The binder covers a patch of beta strands and adjoining loops on a cupredoxin-like domain-containing protein from Alicyclobacillus. This surface presents valines and aromatic rings, along with charged arginine, glutamate and aspartate side chains.

Target sequence: MFQRQARTWPRLAAAAAAVWLGAAMAPQAAAHAATVSYRVVTNEITAKQADGSEKQVYRFDPAVYVATEGDDVELHLFGLKGHDHPFVLEGYNLKGVVHRNEETVLRFQADKPGFFRLLCTAHADAAHEGPMEAYLVVVPKRG

The starting design is a helical minibinder of 63 residues: GRSLEEILREFFEATALQGLITLEEFKRMARESKMGKENPEEMERVLEKLKKSPAFQEVKKRQ

Co-folded model of the target and the binder:
């Protein structure tokens, strides 16, 4: 009986390996992507107002993330202060929520250069204990 | 009053950008970005705010 199934050393495995190796081959993969990683907390600042009252302001700490075009980016967002922090990374159209006492990891490839705002939509402006924002700066790849 | 150009230079010098692009490329990228074209005053405000953050200081020390 002729066995044309993928179980013979496996043209499927070799095809999968060839696709993987073709993508990962050194001459073809001269655009090696680095992985940049940031550990971020949601933080709360108490600001004393001129009338003696107190106001809570939420922020991301750190609030600047730098990557090169083509990098893999990991933002490890930990819910230190506040409850839920729904967020959007503008320009990359990535969304998520940072839950209190939990880590949310945002993983993506920085495939376009520019300045991109990470915004907590629950704290988008001064009237809502914000703006709770940070910025991803993606620089163009050289050459 | 510092100019946007001076603010951009100070931000550039305080971050890991010096090893990645030239200052002139960074200035052009900033001016040609959506924020830089549509609201350069907001860009100035944001860069000044970010330069003062503890995370910004930490990145500088790792240089």
């Amino acid at each position: 009986m002729f066995q044309r199934q993928a179980r013979t050393w496996p043209r499927l495995a070799a095809a999968a390996a060839a696709v993987w190796l073709g993508a990962a081959m050194a001459p073809q993969a001269a655009a090696h992507a680095a992985t940049v990683s940031y550990r971020v907390v949601t933080n709360e600042i108490t600001a004393k107002q001129a009338d003696g009252s107190e106001k809570q302001v939420y922020r991301f700490d750190p609030a600047v993330y730098v990557a090169t075009e083509g990098d893999d980016v990991e933002l490890h967002l930990f819910g230190l202060k506040g409850h839920d922090h729904p967020f959007v990374l503008e320009g990359y159209n990535l969304k998520g929520v940072v839950h209190r006492n939990e880590e949310t990891v945002l993983r993506f490839q920085a495939d376009k250069p520019g300045f991109f705002r990470l915004l907590c939509t629950a704290h988008a402006d001064a009237a809502h204990e914000g703006p709770m924002e940070a910025y991803l700066v993606v620089v163009p790849k050289r050459g | 009053g510092r100019s946007l150009e001076e603010i951009l230079r100070e931000f550039f010098e305080a971050t890991a950008l010096q090893g990645l692009i030239t200052l002139e490329e960074f200035k052009r990228m900033a001016r040609e970005s959506k924020m830089g074209k549509e609201n350069p005053e907001e860009m100035e405000r944001v860069l000044e705010k970010l330069k003062k953050s503890p995370a910004f200081q930490e990145v500088k020390k790792r240089q």

All structures and binding effects here are computed, and none is measured. Each trial makes replacements in the reference, meaning the best design so far, and is judged against it.

## Trial 1: A30Q and L50A

Binder A30 in helix 2 becomes glutamine, and L50 in helix 4 becomes alanine. Neither has assignable contacts, because the starting design has no reliable placement on the target. The pair is predicted to be harmful and is dropped. Placement remains uncertain, so contacts offer no explanation.

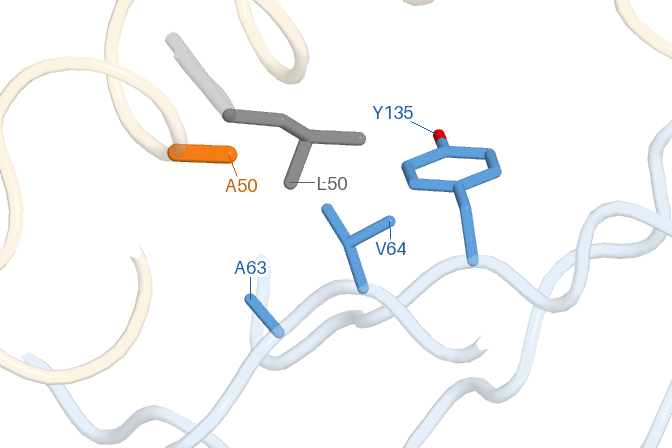
L50A near target A63, V64 and Y135, with the old side chain gray, the new one orange and target residues blue. Here and below, any dashes link polar atoms that lie close in one sampled model; only those that persist from model to model count as bonds in the text.

## Trial 2: M29L and M35I

Two binder methionines, in helices 2 and 3 and without known partners, give way to branched side chains. The prediction is deleterious, and the starting design stays. This variant cannot be placed reliably either, which leaves the cause open.

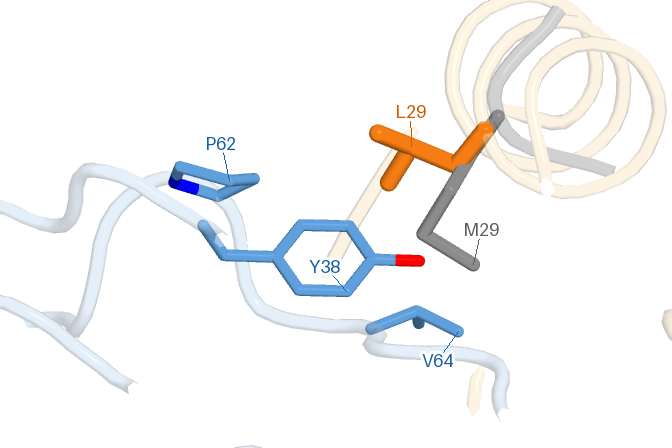
M29L with target Y38, P62 and V64, the old binder laid onto the new pose.

## Trial 3: L20I and T22N

Both replacements fall in the loop after the binder's first helix, whose contacts are likewise undefined. Together they are predicted to be harmful, so neither is kept. There is still no dependable interface from which to infer a reason.

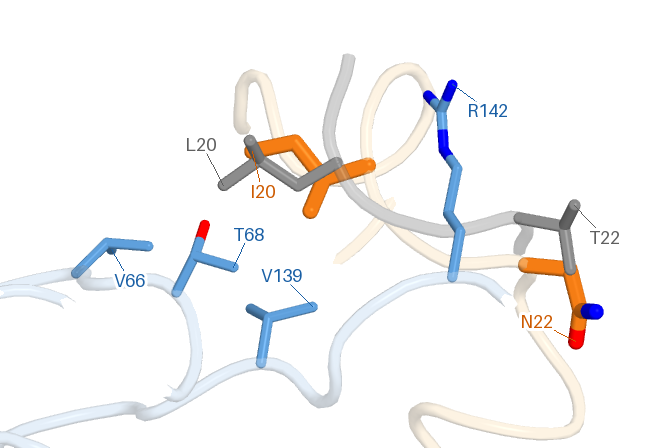
L20I and T22N beside target V66, T68, V139 and R142.

## Trial 4: L17E and K49E

Glutamate replaces binder L17 in helix 1 and K49 in helix 4, neither with an established partner. This is predicted to be beneficial, and the variant becomes the reference. The binder now has a defined pose, although neither glutamate touches the target consistently. The benefit may be indirect, perhaps through altered overall charge or removal of a hydrophobic side chain that allowed competing poses.

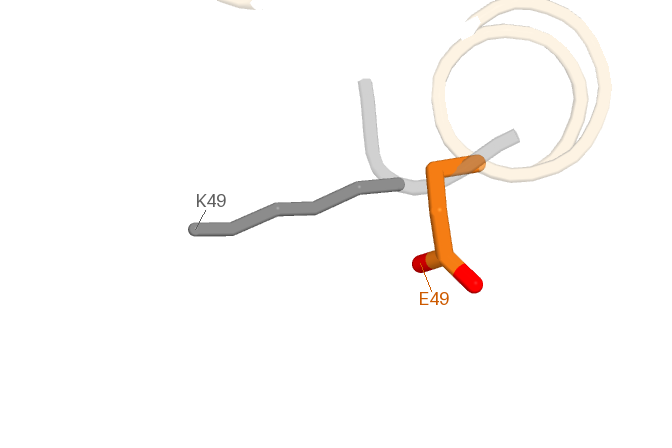
K49E, with the old binder laid onto the new pose and no target residue close enough to draw.

## Trial 5: F11I and E41K

Binder F11 in helix 1 rests against target F115 and V137, while E41 in helix 4 has no lasting contact. Changing them to isoleucine and lysine is predicted to be very helpful, and both are carried forward.

I11 reaches target V64 and Y135 as well as F115 and V137, and binder F26, M29 and A30 now gather around target F115. K41 stays free of the target. Plausibly the compact isoleucine fits this hydrophobic patch better than a ring and lets helix 2 approach, though a contribution from K41 cannot be excluded.

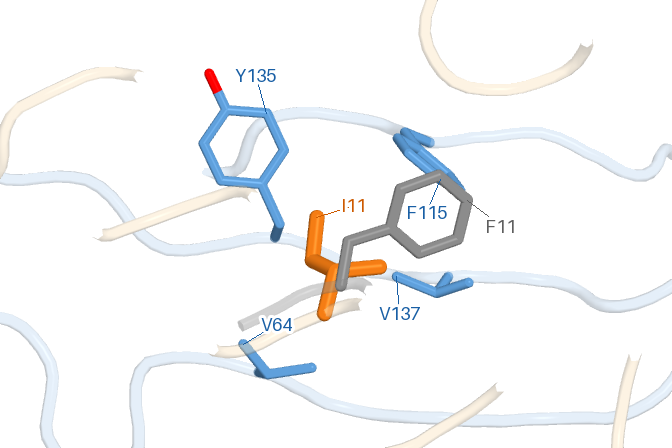
F11I among target V64, F115, Y135 and V137.

## Trial 6: A16V and L47F

Binder A16 in helix 1 and L47 in helix 4, neither in regular contact with the target, both grow larger. The result is predicted to be neutral, and the reference stands.

Neither new side chain engages the target. Elsewhere, binder R2 hydrogen-bonds to the target F60 backbone, I7 meets target E133, and the L20 backbone bonds to target R142. Binder I11 and T15 lose target Y135 and V137 respectively, so gains and losses may cancel.

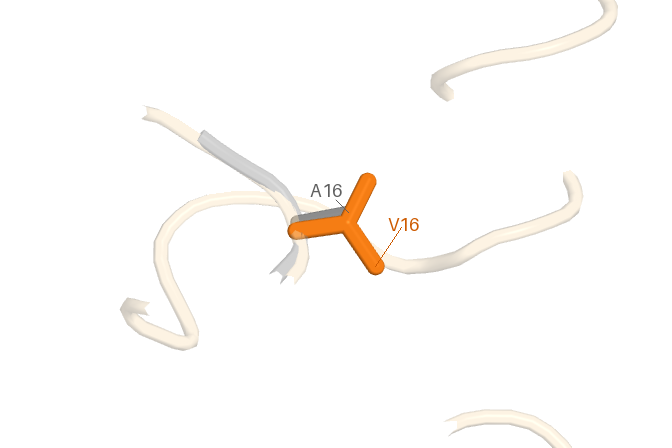
A16V, with no target residue near enough to show.

## Trial 7: E25I and F26L

In binder helix 2, E25 forms a salt bridge with target R142, and F26 lies against target F115. Making both aliphatic is predicted to be strongly deleterious, and the variant is discarded. It no longer has a trustworthy pose. Removing a charge pair and an aromatic contact at once probably leaves helix 2 poorly anchored.

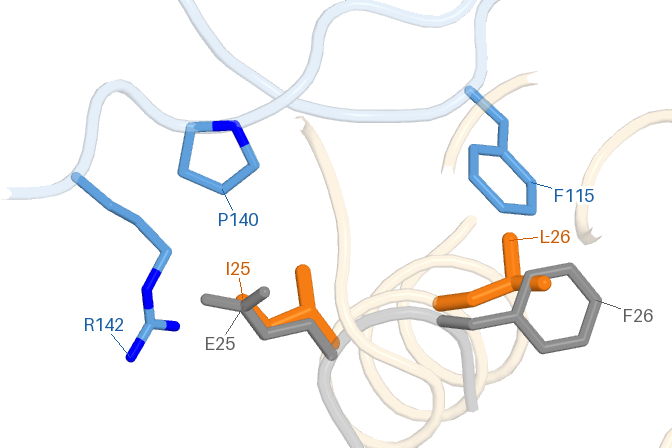
F26L and E25I with target F115, P140 and R142, the variant laid onto the earlier pose.

## Trial 8: I11Q and F26W

Binder I11, nestled among target V64, F115, Y135 and V137, becomes glutamine, and F26, on target F115, becomes tryptophan. The pair is predicted to be very harmful and is not kept.

Both residues retain their partners, and hydrogen bonds even appear from binder R2 to the target E133 backbone and from the L20 backbone to target R142. The cost may lie in burying a polar amide among hydrophobic groups, or in accommodating the larger ring. Touching the same residues does not guarantee the same fit.

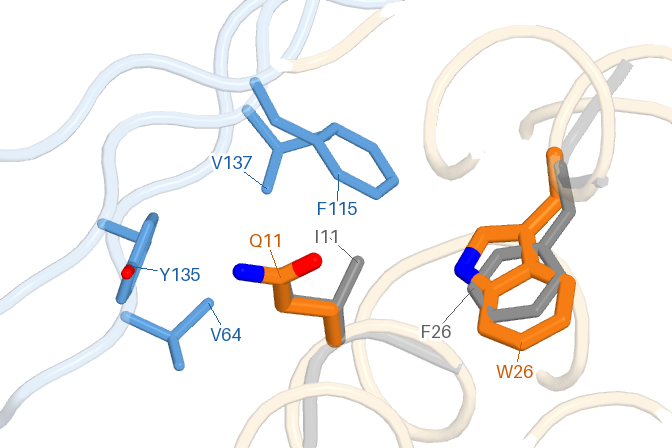
I11Q and F26W against target V64, F115, Y135 and V137.

## Trial 9: A14I and M29I

Isoleucine replaces binder A14 in helix 1, which grazes target V64 and V66, and M29, which lies across target G114, F115 and P140. A strongly deleterious effect is predicted, leaving the reference unchanged.

The pose shifts: I14 meets target Y135, and I29 adds target V139. Binder I7 loses target Y135, I11 loses target V137, and E10 approaches the like-charged target E133. New contacts from binder L20 and I21 to target V64 and V66 apparently do not compensate. One or both stiff, beta-branched side chains may push the helices out of position.

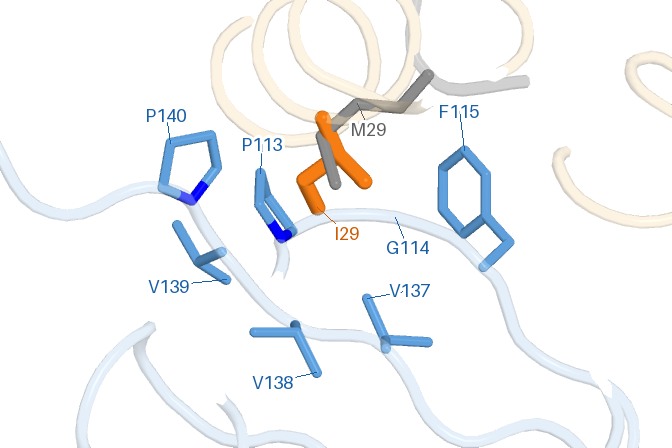
M29I beside target G114, F115, V139, P140 and their neighbors.

## Trial 10: I7N and R28M

Binder I7 in helix 1 leans on target Y135, while R28 in helix 2 only brushes target P140. Asparagine and methionine here are predicted to be highly harmful, and both are dropped. The binder's placement becomes uncertain. Losing hydrophobic cover for the tyrosine ring is a likely cause, although the two replacements are not separated.

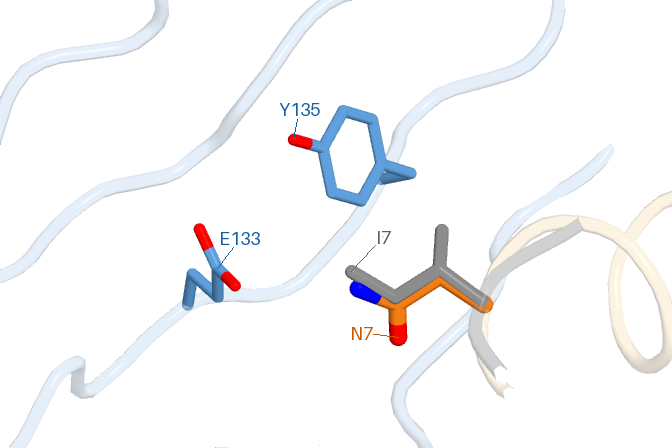
I7N with target E133 and Y135, the variant laid onto the earlier pose.

## Trial 11: E10L and L20M

Binder E10 in helix 1 lightly touches target A63 and V64, and loop residue L20 skims target V66 and V139. Their replacement is predicted to be severely deleterious, so the reference holds. The binder adopts a different pose in which neither new residue keeps a target contact. Extra hydrophobic surface at the rim may encourage a competing orientation.

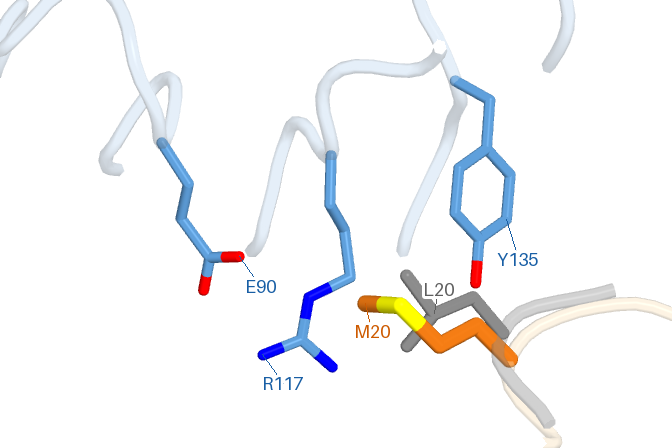
L20M with target E90, R117 and Y135, the old binder laid onto the new pose.

## Trial 12: L47F and S53T

Binder L47 again becomes phenylalanine, now paired with threonine in place of loop residue S53. Neither old residue holds on to the target. The combination is predicted to be helpful and becomes the reference.

The new side chains also stay off the interface. Binder R2 gains a hydrogen bond to the target F60 backbone, while T15 loses target V137 and M35 loses target F115. Altered packing within the binder could be responsible, but the contacts do not settle it. L47F and that hydrogen bond also appear in the neutral trial 6, so neither clearly earns the credit.

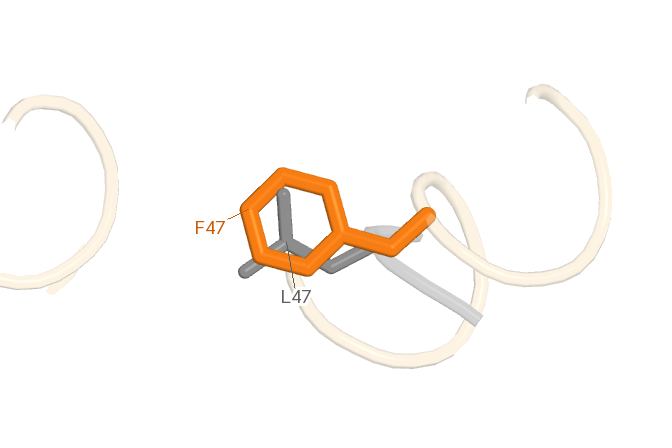
L47F, with no target residue within drawing distance.

## Trial 13: A14Q and K27E

Binder A14, just within reach of target V64 and V66, becomes glutamine. K27 in helix 2, which has no stable target partner, reverses its charge. The predicted effect is very harmful, and the pair is rejected. No reliable pose remains. A polar amide may suit the valines poorly, or the charge reversal may disturb helix 2.

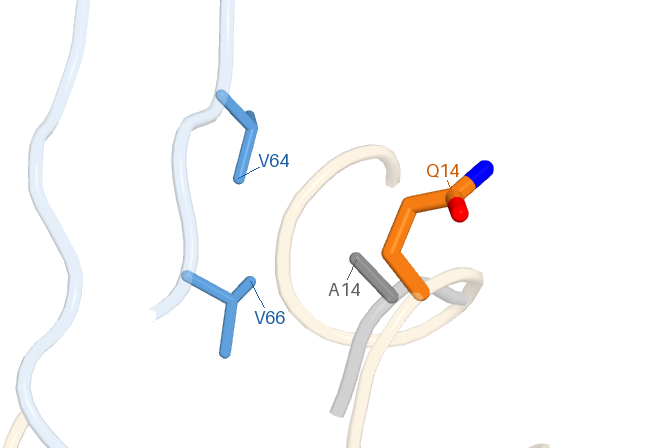
A14Q by target V64 and V66, the variant laid onto the earlier pose.

## Trial 14: E25D and A30V

This trial shortens binder E25, the salt-bridge partner of target R142, and enlarges A30, which sits against target F115. Though chemically modest, the replacements are predicted to be strongly deleterious and are not retained.

D25 has no persistent target contact, while V30 still meets target F115. Aspartate may be too short for the bridge, and valine, less comfortable in a helix than alanine, may also crowd the ring.

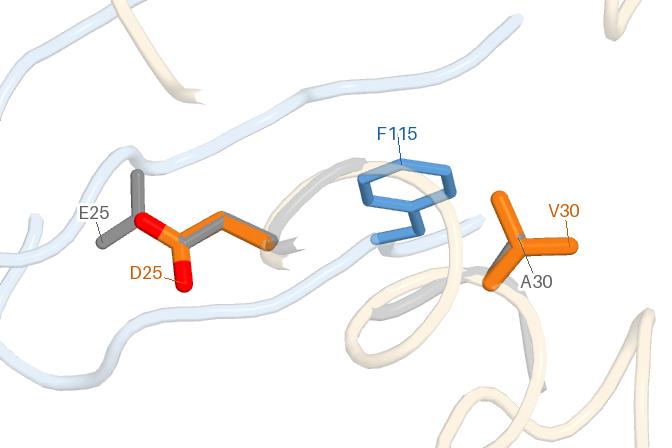
A30V and E25D with target F115, the old binder laid onto the new pose.

## Trial 15: M29Q and M35I

Binder M29 spans target G114, F115 and P140, and M35 touches target Y135. Glutamine and isoleucine in their place are predicted to be very harmful, so the methionines stay.

Q29 keeps only target F115, I35 still reaches target Y135, and binder T15 regains target V137. Reduced hydrophobic packing at position 29 is a reasonable explanation. Variants with leucine and isoleucine there also fare worse, hinting that methionine's long, flexible shape matters, though each carries a second replacement.

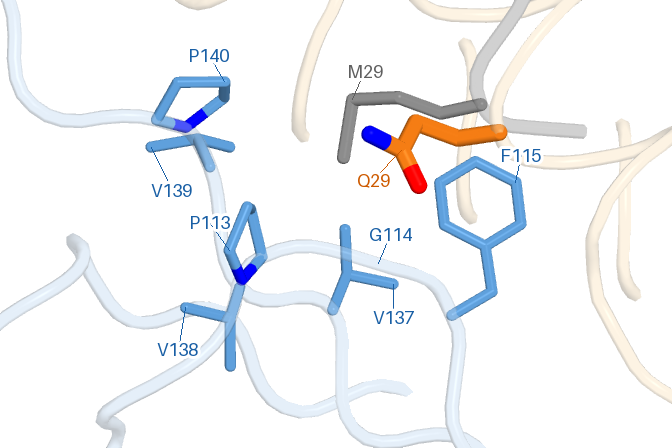
M29Q near target G114, F115, P140 and surrounding residues.

## Trial 16: R2Y and A30I

Near the binder's N terminus, R2 forms a salt bridge with target D61, bonds to the target F60 backbone, and lies against target A63 and the like-charged R59. Binder A30 abuts target F115. Tyrosine and isoleucine are predicted to be highly deleterious here and are dropped.

Y2 keeps the packing but neither polar interaction. I30 still touches target F115, but binder F26 loses that ring and I11 loses target Y135. The lost polar anchor could explain this, as could bulk at position 30 wedging the surfaces apart.

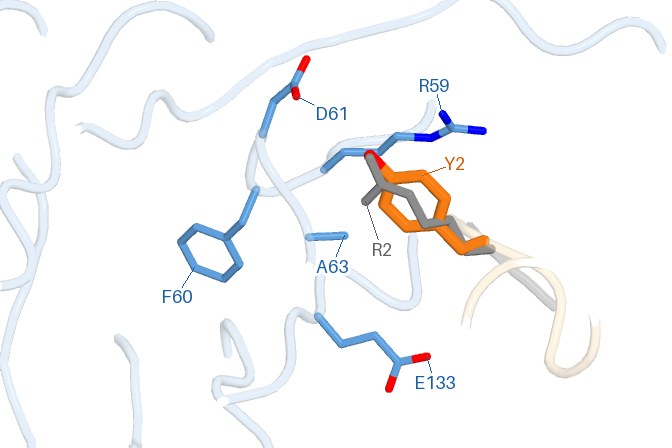
R2Y among target R59, F60, D61, A63 and E133.

## Trial 17: A14L and L20I

Binder A14, at the fringe of target V64 and V66, becomes leucine, and L20, whose backbone bonds to target R142, becomes isoleucine. The pair is predicted to be harmless but brings no clear gain, so the reference remains.

L14 settles against both valines, I20 meets target V139, and binder E10 packs against target V64. Losing the backbone bond and the contact between I11 and target Y135 may offset this. Position 14 can evidently take a larger residue, so size alone is unlikely to explain trials 9 and 13.

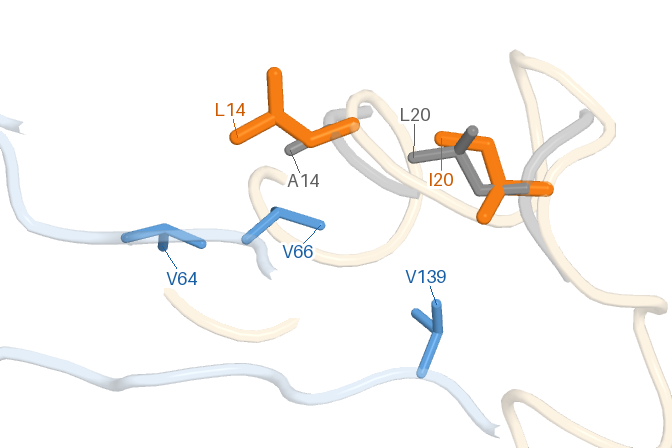
A14L and L20I alongside target V64, V66 and V139.

## Trial 18: I11V and E25Y

Binder I11, in contact with target V64, F115, Y135 and V137, is trimmed to valine, and E25, paired with target R142, becomes tyrosine. The prediction is strongly harmful, and neither is adopted.

V11 no longer reaches target Y135. Y25 gives up the salt bridge and rests on target P140, which binder M29 loses. Both a less well filled hydrophobic patch and the missing charge pair probably contribute.

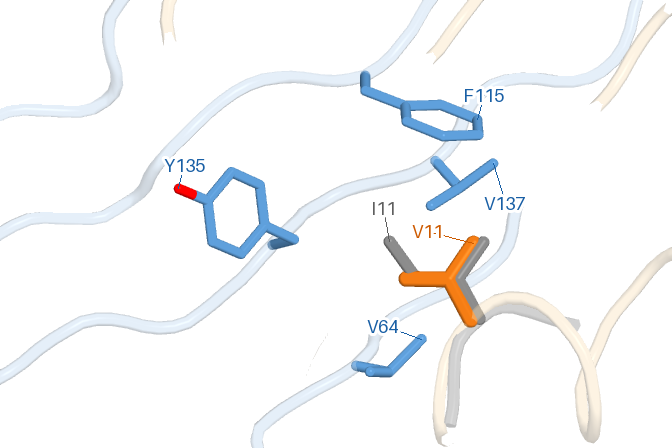
I11V with target V64, F115, Y135 and V137.

## Trial 19: E10Y and I11M

Tyrosine replaces binder E10, which just grazes target A63 and V64, and methionine replaces I11 on target V64, F115, Y135 and V137. This is predicted to be very deleterious, and the reference is kept.

Y10 lies against target A63, M11 keeps all of isoleucine's partners, and binder T15 picks up target V137. These contacts do not explain the loss. Possibly the flexible methionine costs more to hold in place, or the tyrosine fits the rim poorly.

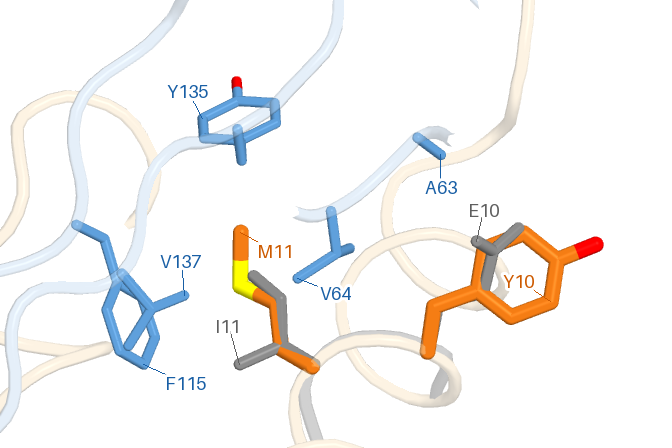
I11M and E10Y beside target A63, V64, F115, Y135 and V137.

## What this target favors

The best design is the reference from trial 12, carrying F11I, L17E, E41K, L47F, K49E and S53T. Together these are predicted to be strongly beneficial relative to the start, and the interface is modelled with confidence.

Its sequence: GRSLEEILREIFEATAEQGLITLEEFKRMARESKMGKENPKEMERVFEELKKTPAFQEVKKRQ

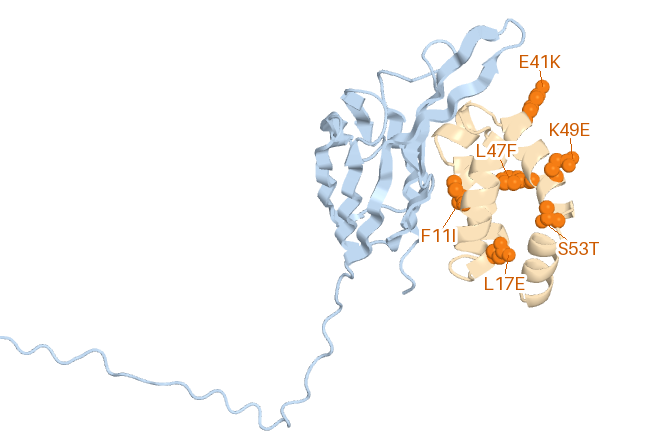
The whole final complex, with the target pale blue, the binder pale orange and side chains that differ from the start as orange spheres.

The predictions favor a closely fitted hydrophobic center. Isoleucine at binder position 11 spans target V64, F115, Y135 and V137, and designs with phenylalanine, glutamine, valine or methionine there all fare much worse. Binder F26, M29, A30 and S33 surround target F115, with phenylalanine preferred at 26, a long flexible nonpolar chain at 29 and a small residue at 30. Binder I7 and M35 supply hydrophobic cover for target Y135, while T15 and I21 extend the contact to target V66 and V139.

At the edges, the predictions favor long charged side chains: binder R2 for target D61, and E25 for target R142. Binder K34 also pairs with target E90, though it is never varied.

Because replacements come in pairs, these individual preferences remain inferences. The computed results argue against polar residues at binder positions 7, 11 and 29, extra bulk at 30, hydrophobic replacements at 10, and shortening or removing the salt-bridging side chains. Leucine at 14 appears tolerated, but added contacts alone are no reason to expect tighter binding.